# Side-chain requirements of a nanobody against a Bacillota exonuclease domain-containing protein

The site on this exonuclease domain-containing protein from Bacillota is largely helical and mixes exposed aliphatic and aromatic side chains with acidic and other polar groups. A binder must cover the nonpolar surface while offering partners to the polar groups it shields from water.

Target sequence, possibly a single domain of the protein: MVKIFMDLEMNPISKNFNIDRNLCRNEVIQIGAVALDDNSSFIGEYEQMVKPQFSIAVASKVFHLTGITSDMVRNGLSFEKAMNDFSNWCDRISGNNPYEIYAWSDNDLIQLQQEMLIKELTYFFDMQFMNVWTDFQYIFCNLLGINAVLSLDKAVQALDMNFTGSQHSALSDAMNTAKLYLMVQNKEAFDKVMQPIKEMMEPSEPIGTQLGSVFNLEMFDFNDN

Starting nanobody (VHH): QVQLQESGGGLVQAGGSLRLSCAASGNISSIAAYGWYRQAPGKERELVAGIGFRGKTYYADSVKGRFTISRDNAKNTVYLQMNSLKPEDTAVYYCAVDNVTVGRGVDVTQYWGQGTQVTVSS

Here is the predicted structure of the unmutated complex.
Amino acid sequence: MVKIFMDLEMNPISKNFNIDRNLCRNEVIQIGAVALDDNSSFIGEYEQMVKPQFSIAVASKVFHLTGITSDMVRNGLSFEKAMNDFSNWCDRISGNNPYEIYAWSDNDLIQLQQEMLIKELTYFFDMQFMNVWTDFQYIFCNLLGINAVLSLDKAVQALDMNFTGSQHSALSDAMNTAKLYLMVQNKEAFDKVMQPIKEMMEPSEPIGTQLGSVFNLEMFDFNDN
Amino acid sequence: QVQLQESGGGLVQAGGSLRLSCAASGNISSIAAYGWYRQAPGKERELVAGIGFRGKTYYADSVKGRFTISRDNAKNTVYLQMNSLKPEDTAVYYCAVDNVTVGRGVDVTQYWGQGTQVTVSS
């Protein structure tokens, strides 16, 4: 079964638009994905800029985190066209067979659901790509034996891996999620790398810090915000 | 707790028109969406037209320009006006509602009517 690893980059909805921000706070501006076959070989990648409907510019914080400019998003597909294009790519790369989608957290699926709701596109909820999601962050943290939320960059650092491409690019983050998936499939190599790290990473109580997330790994909490 | 009742199906000659109605009852969210689906014998059910809570519409390419979906919120009723009917439009037509529950994410529970037969003769 083909496994697709995906990531989204997002931009906040401008308060100047009449949108109920309790239903959806952000819009997708970039989709990135990579695919693995049954032999864990990389068989394709996907990258698409998405034009936001409810903002006039990419927020400064989003630009500094992702490198995405307002000019790049102005040339993107509409959200509806991008969702159809991504769905078609998933069907093509899988040969019209069943596939799975992995994301680092469930936040990306929640974003798609919320954005489809406010854009009156809930008919997408019936499509395969909306119904095959797995939260890999949850799986990865369970393998480490921790009850904490761990960011992708911290997970890569914990395994002494280098990031592929620039951080917070949707395609680069999708590739790094796939690389973490491959690392954990090799239990012998993973156990050898992780045994010293597990001994250093004693379980700790949840600590609420971060940009909208809870960080619970004191030794890895180096975010300055 | 949601029920849908379709009406307006029947036999019509090619080039003719039909208007389908779907009366909805029960606990339906104010942001729910409605759709008309069809299923011909031996084929998968396909979405034909959809309408959102603010009135945004969707149409399958095969029916664009010929079919019009509308809703009457006061009557809690959804309509499908089908014009310039073709023999390939012959199918059972189903009304559906995507009832919405909003929490951290969005849950959609889909309810279906029993269907109404549309037959277009040549």
């Amino acid at each position: 079964m083909v496994k697709i690893f995906m990531d989204l980059e997002m931009n906040p909805i401008s308060k100047n638009f009449n949108i109920d921000r309790n239903l959806c706070r952000n819009e997708v501006i970039q989709i990135g994905a990579v695919a693995l076959d049954d032999n864990s070989s990389f068989i394709g990648e996907y990258e698409q800029m998405v034009k936001p409907q409810f903002s006039i510019a990419v927020a400064s914080k989003v630009f500094h985190l992702t490198g995405i400019t307002s000019d790049m998003v102005r040339n993107g597909l509409s959200f509806e066209k991008a969702m159809n294009d991504f769905s078609n790519w998933c069907d093509r790369i899988s040969g019209n067979n069943p596939y799975e989608i992995y994301a680092w957290s469930d936040n990306d699926l929640i974003q798609l659901q919320q954005e489809m709701l406010i854009k009156e596109l809930t008919y997408f909820f019936d499509m395969q790509f909306m119904n095959v999601w797995t939260d890999f962050q949850y799986i990865f943290c369970n393998l480490l034996g921790i009850n904490a939320v761990l960011s992708l960059d911290k997970a890569v650092q914990a395994l002494d891996m280098n990031f592929t491409g620039s951080q917070h690019s949707a395609l680069s983050d999708a590739m790094n999620t796939a690389k973490l998936y491959l690392m954990v499939q090799n239990k012998e190599a993973f156990d050898k790398v992780m045994q010293p790290i597990k001994e250093m990473m004693e379980p700790s109580e949840p600590i609420g810090t971060q940009l909208g997330s809870v960080f619970n790994l004191e030794m890895f909490d180096f975010n300055d915000n | 707790q949601v029920q849908l009742q379709e009406s307006g199906g029947g036999l019509v000659q090619a080039g003719g028109s039909l208007r389908l109605s779907c009366a909805a009852s029960g606990n339906i969210s104010s942001i729910a969406a409605y759709g008309w689906y069809r299923q011909a014998p031996g084929k998968e059910r396909e979405l034909v037209a959809g309408i959102g809570f603010r009135g945004k519409t969707y149409y399958a390419d095969s029916v664009k320009g010929r079919f019009t979906i509308s809703r009457d919120n006061a009557k809690n009723t959804v309509y499908l006006q089908m014009n310039s009917l073709k023999p390939e439009d012959t199918a059972v037509y189903y009304c559906a509602v995507d009832n919405v529950t909003v929490g951290r994410g969005v849950d959609v529970t889909q309810y279906w009517g029993q269907g109404t037969q549309v037959t277009v003769s040549s």

All structures and effects on binding are computed predictions, not measurements. Each variant is compared with the template, the best design up to that point. Numbering is sequential along each chain and follows no antibody scheme.

## 1. G52I

Variant G52I, in CDR2, behaves in the model as a severely compromised binder. Gly52 only grazes target Glu120, and with isoleucine no reliable complex is predicted. A branched side chain may crowd the loop, whose next residues hydrogen-bond to that glutamate.

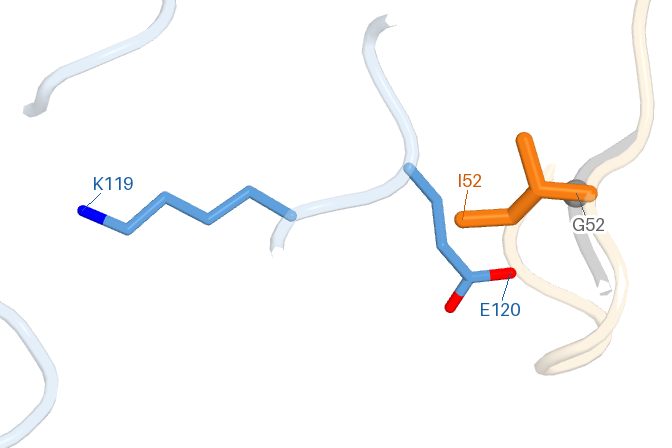
G52I laid onto the template's pose, with the old residue in gray, the new in orange, and target Lys119 and Glu120 in blue. Here and below, any dashes link polar atoms that lie close in one sampled model; the description keeps to bonds found in a majority of the models.

## 2. D98E

Following D98E in CDR3, the complex is predicted to be less stable. Asp98 makes marginal contact with target Thr122 and Tyr123. The longer glutamate gains a hydrogen bond to Thr122 but lies close to target Asp126, and repulsion between the carboxylates probably outweighs that gain.

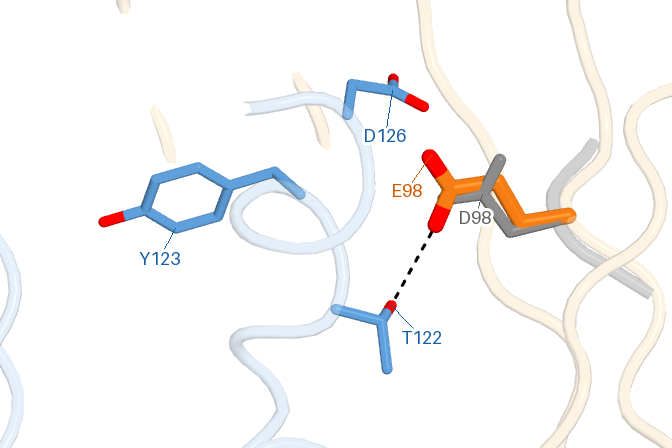
D98E with target Thr122, Tyr123 and Asp126.

## 3. K56L

K56L, in CDR2, is expected to leave the binder about as potent as the template. Leucine still rests against target Glu120, but lacks the lysine's backbone hydrogen bond to it and the salt bridge with target Glu80. These polar contacts appear dispensable in this setting, although the mutation is not adopted.

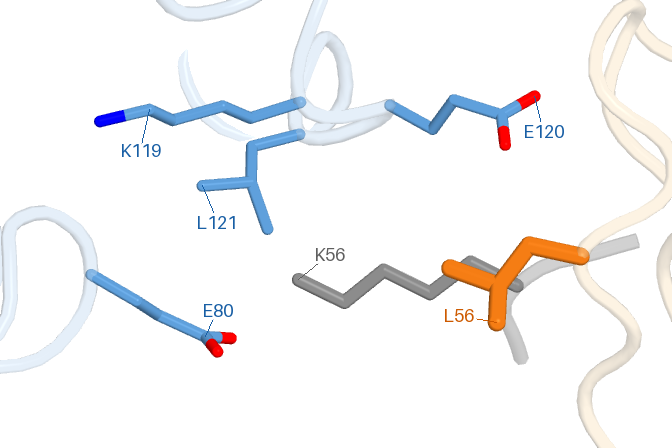
K56L with target Glu80, Lys119, Glu120 and Leu121.

## 4. D98Y

The computed effect of D98Y on binding is favorable. Where aspartate scarcely reaches target Thr122 and Tyr123, tyrosine packs against both. The ring plausibly fills unused space while removing a negative charge from an acidic neighborhood. This variant becomes the template.

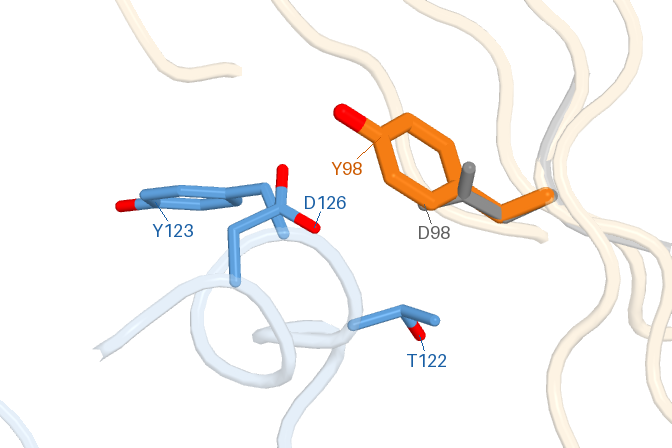
D98Y beside target Thr122, Tyr123 and Asp126.

## 5. R54N

Variant R54N is predicted to be a much poorer binder. In CDR2, Arg54 hydrogen-bonds to the backbone of target Ile118 and engages target Glu120 through packing, a salt bridge and a backbone hydrogen bond. The variant cannot be placed with confidence, probably because short, neutral asparagine supplies neither the reach nor the charge.

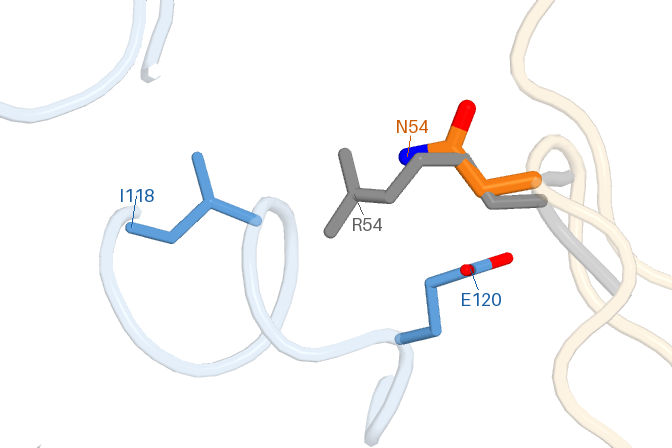
R54N with target Ile118 and Glu120.

## 6. V108I

Following V108I in CDR3, the modelled complex is less stable. Val108 sits against target Thr122 and Phe125, whereas isoleucine keeps only the Phe125 contact. The extra carbon apparently spoils the fit despite adding hydrophobic surface.

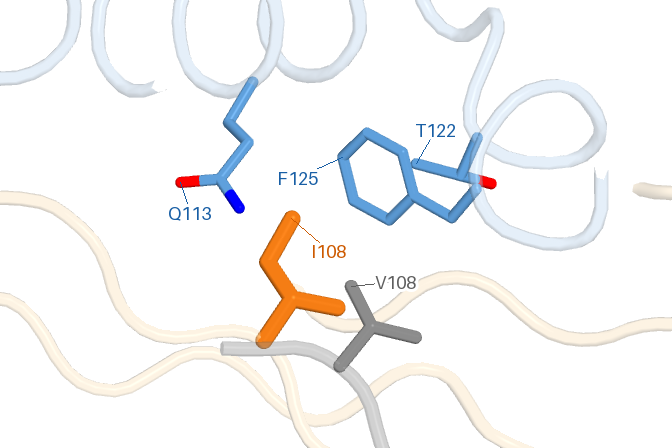
V108I with target Gln113, Thr122 and Phe125.

## 7. G52T

G52T is predicted to render the binder far less potent than the template. Glycine lies at the edge of target Glu120, and threonine, like isoleucine, yields no dependable binding arrangement. Since polar and nonpolar replacements fare alike, the likely obstacle is their branched bulk or a backbone shape that needs glycine.

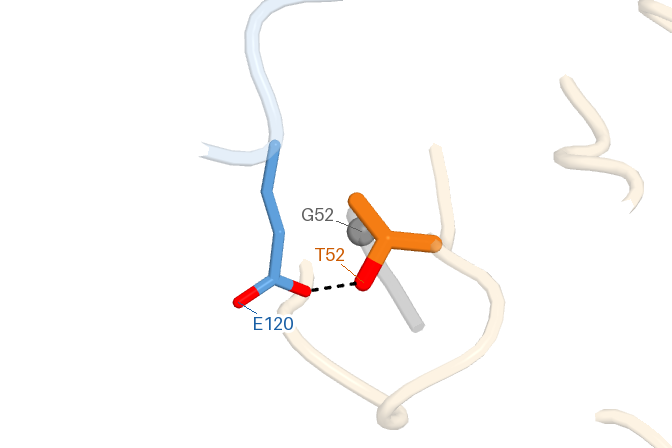
G52T with target Glu120.

## 8. Y98P

The predicted effect of Y98P on binding is strongly detrimental. The ring that lies against target Thr122 and Tyr123 is removed, and the nanobody's placement becomes uncertain. Proline also restricts the backbone and lacks an amide hydrogen, so it may distort the base of CDR3.

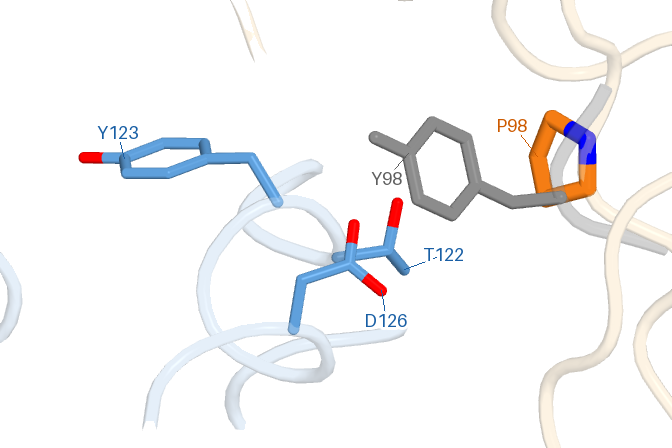
Y98P with target Thr122, Tyr123 and Asp126.

## 9. F53Y

Variant F53Y, in CDR2, behaves in the model as an improved binder. Both aromatic residues pack against target Glu120 and form a backbone hydrogen bond to it, so the contacts do not explain the benefit of the added hydroxyl. F53Y joins D98Y in the template.

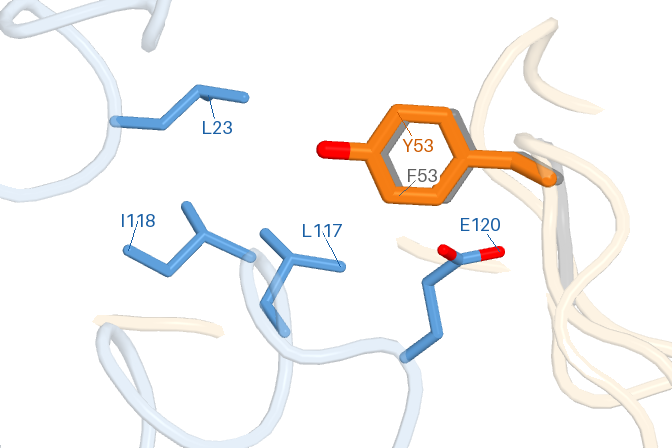
F53Y with target Leu23, Leu117, Ile118 and Glu120.

## 10. V108L

Following V108L, the complex is computed to be far less stable. Leucine preserves valine's contact with target Phe125, but other contacts shift. Binder Tyr98 exchanges target Thr122 for Phe125, binder Ile31 loses target Leu117, and binder Lys56 loses a hydrogen bond that the template makes to the backbone of target Lys119. Accommodating the longer side chain seems to disturb all three CDRs.

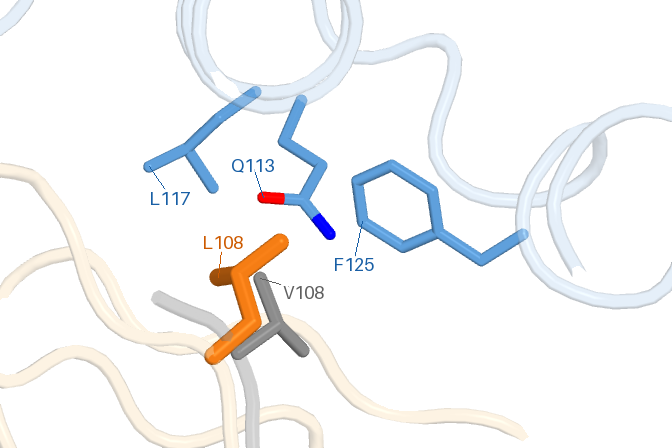
V108L, with the template laid onto the new pose, beside target Gln113, Leu117 and Phe125.

## 11. K56L

K56L, now combined with D98Y and F53Y, is expected to render the binder less potent than the template. Leucine retains the packing and backbone hydrogen bond with target Glu120, but gives up the salt bridge with target Glu80 and the bond to the backbone of target Lys119. The lysine lacks that last bond in the starting design, which may explain why the same mutation is neutral there.

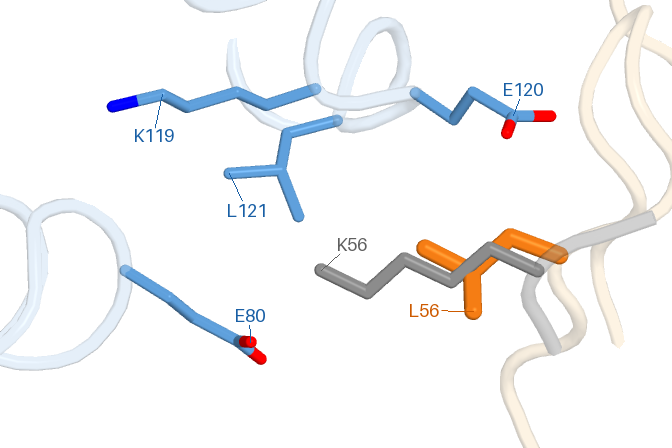
K56L beside target Glu80, Lys119, Glu120 and Leu121.

## 12. I31L

The modelled effect of I31L, in CDR1, on binding is favorable. Both isomers contact target Leu23 and Leu117, so no new partner accounts for the gain. Branching farther from the backbone may simply suit this nonpolar patch better. The mutation is carried forward with D98Y and F53Y.

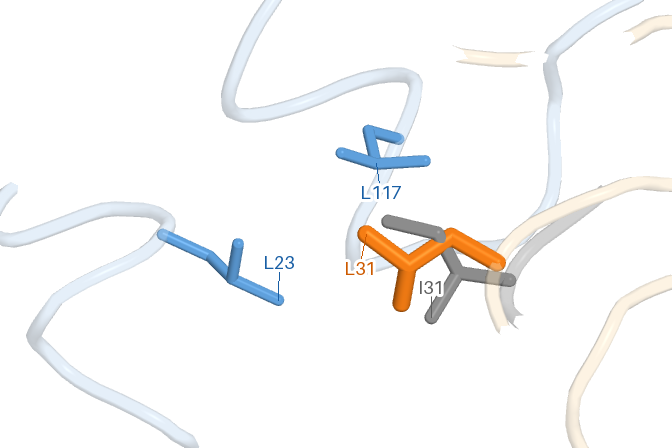
I31L with target Leu23 and Leu117.

## 13. L31N

Variant L31N is predicted to be a compromised binder. Leucine's packing against target Leu23 and Leu117 dwindles to a glancing contact. Asparagine has a similar outline, which suggests that this patch needs hydrophobic character as well as shape.

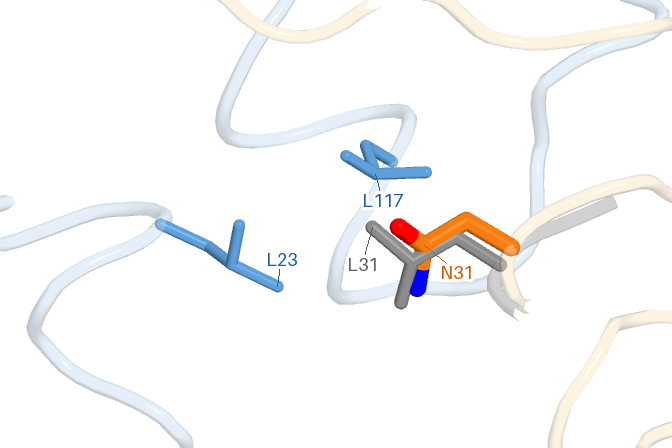
L31N with target Leu23 and Leu117.

## 14. V106Y

Following V106Y in CDR3, the complex is expected to be much less stable. Val106 nestles among target Gln113, Gln114, Leu117 and Phe125, with a backbone hydrogen bond to Gln113. No trustworthy pose emerges with tyrosine, whose ring is probably too large for so enclosed a position.

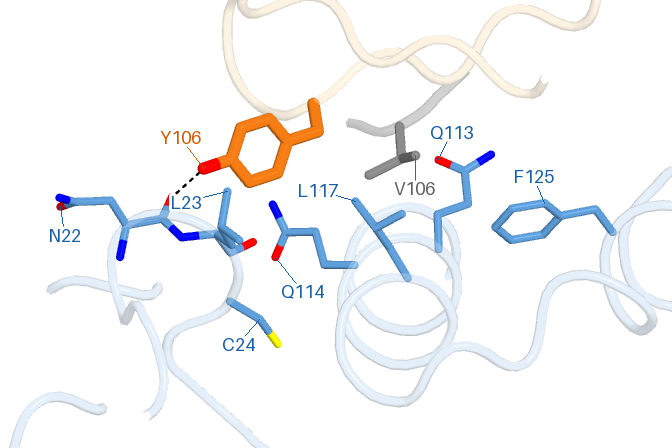
V106Y amid target residues including Leu23, Gln113, Gln114, Leu117 and Phe125.

## 15. G105A

G105A, in CDR3, is predicted to leave binding potency about equal to the template's. Glycine and alanine both merely brush target Ile110 and Gln113, so the methyl group seems to be tolerated without adding useful contact. The template keeps glycine.

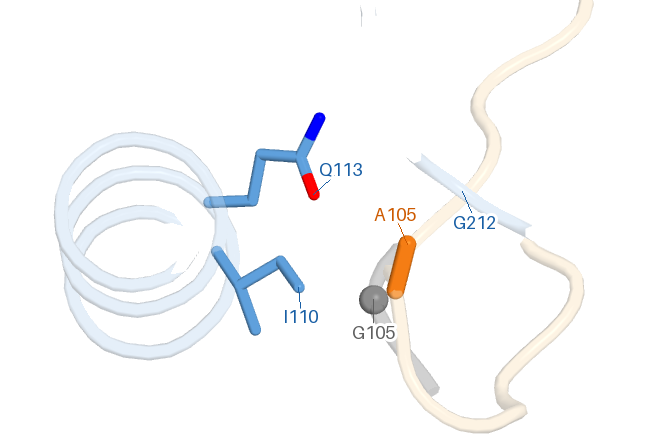
G105A with target Ile110, Gln113 and Gly212.

## 16. V108D

The computed effect of V108D on binding is severely detrimental. Valine packs against target Thr122 and Phe125, whereas aspartate holds no consistent contact, and binder Leu31 also loses its packing with target Leu117. The cost of burying a carboxylate against an aromatic surface is a likely cause.

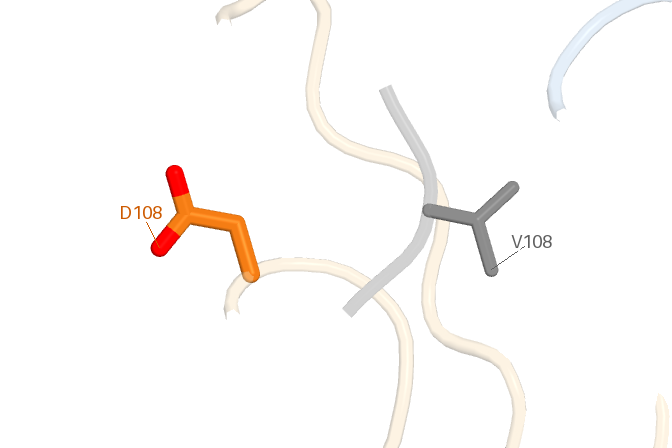
V108D, with the template laid onto the new pose and no target residue near enough to be drawn.

## Final design and interface requirements

The best design combines I31L, F53Y and D98Y. It is predicted to bind far better than the starting nanobody, and its interface is modelled with confidence.

Final sequence: QVQLQESGGGLVQAGGSLRLSCAASGNISSLAAYGWYRQAPGKERELVAGIGYRGKTYYADSVKGRFTISRDNAKNTVYLQMNSLKPEDTAVYYCAVYNVTVGRGVDVTQYWGQGTQVTVSS

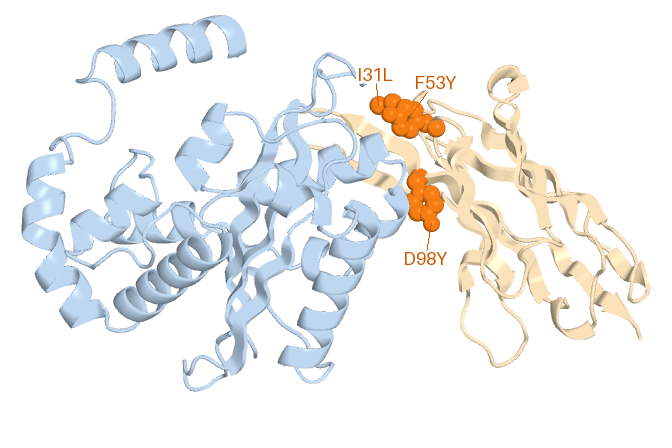
The whole final complex, with the target in pale blue, the binder in pale orange and the mutated side chains as orange spheres.

The predictions favor a polar anchor beside closely fitted nonpolar contacts. The anchor is CDR2, where binder Tyr53, Arg54, Gly55 and Lys56 form backbone hydrogen bonds to target Glu120. Tyrosine is preferred to phenylalanine at position 53, and long, positive side chains at 54 and 56 pair with target Glu120 and Glu80, respectively. Binder Arg104 adds a salt bridge to target Asp106, although no variant tests it.

For packing, the predictions favor leucine at binder position 31 against target Leu23 and Leu117, tyrosine at 98 against target Thr122 and Tyr123, and compact valines at 106 and 108 against target Phe125. Binder Leu47, Val100 and Val102 extend this surface but are likewise untested.

The predictions disfavor branched replacements for binder Gly52, loss of the long basic side chains in CDR2, asparagine at 31, proline at 98, acidic residues at 98 or 108, and added bulk at 106 or 108.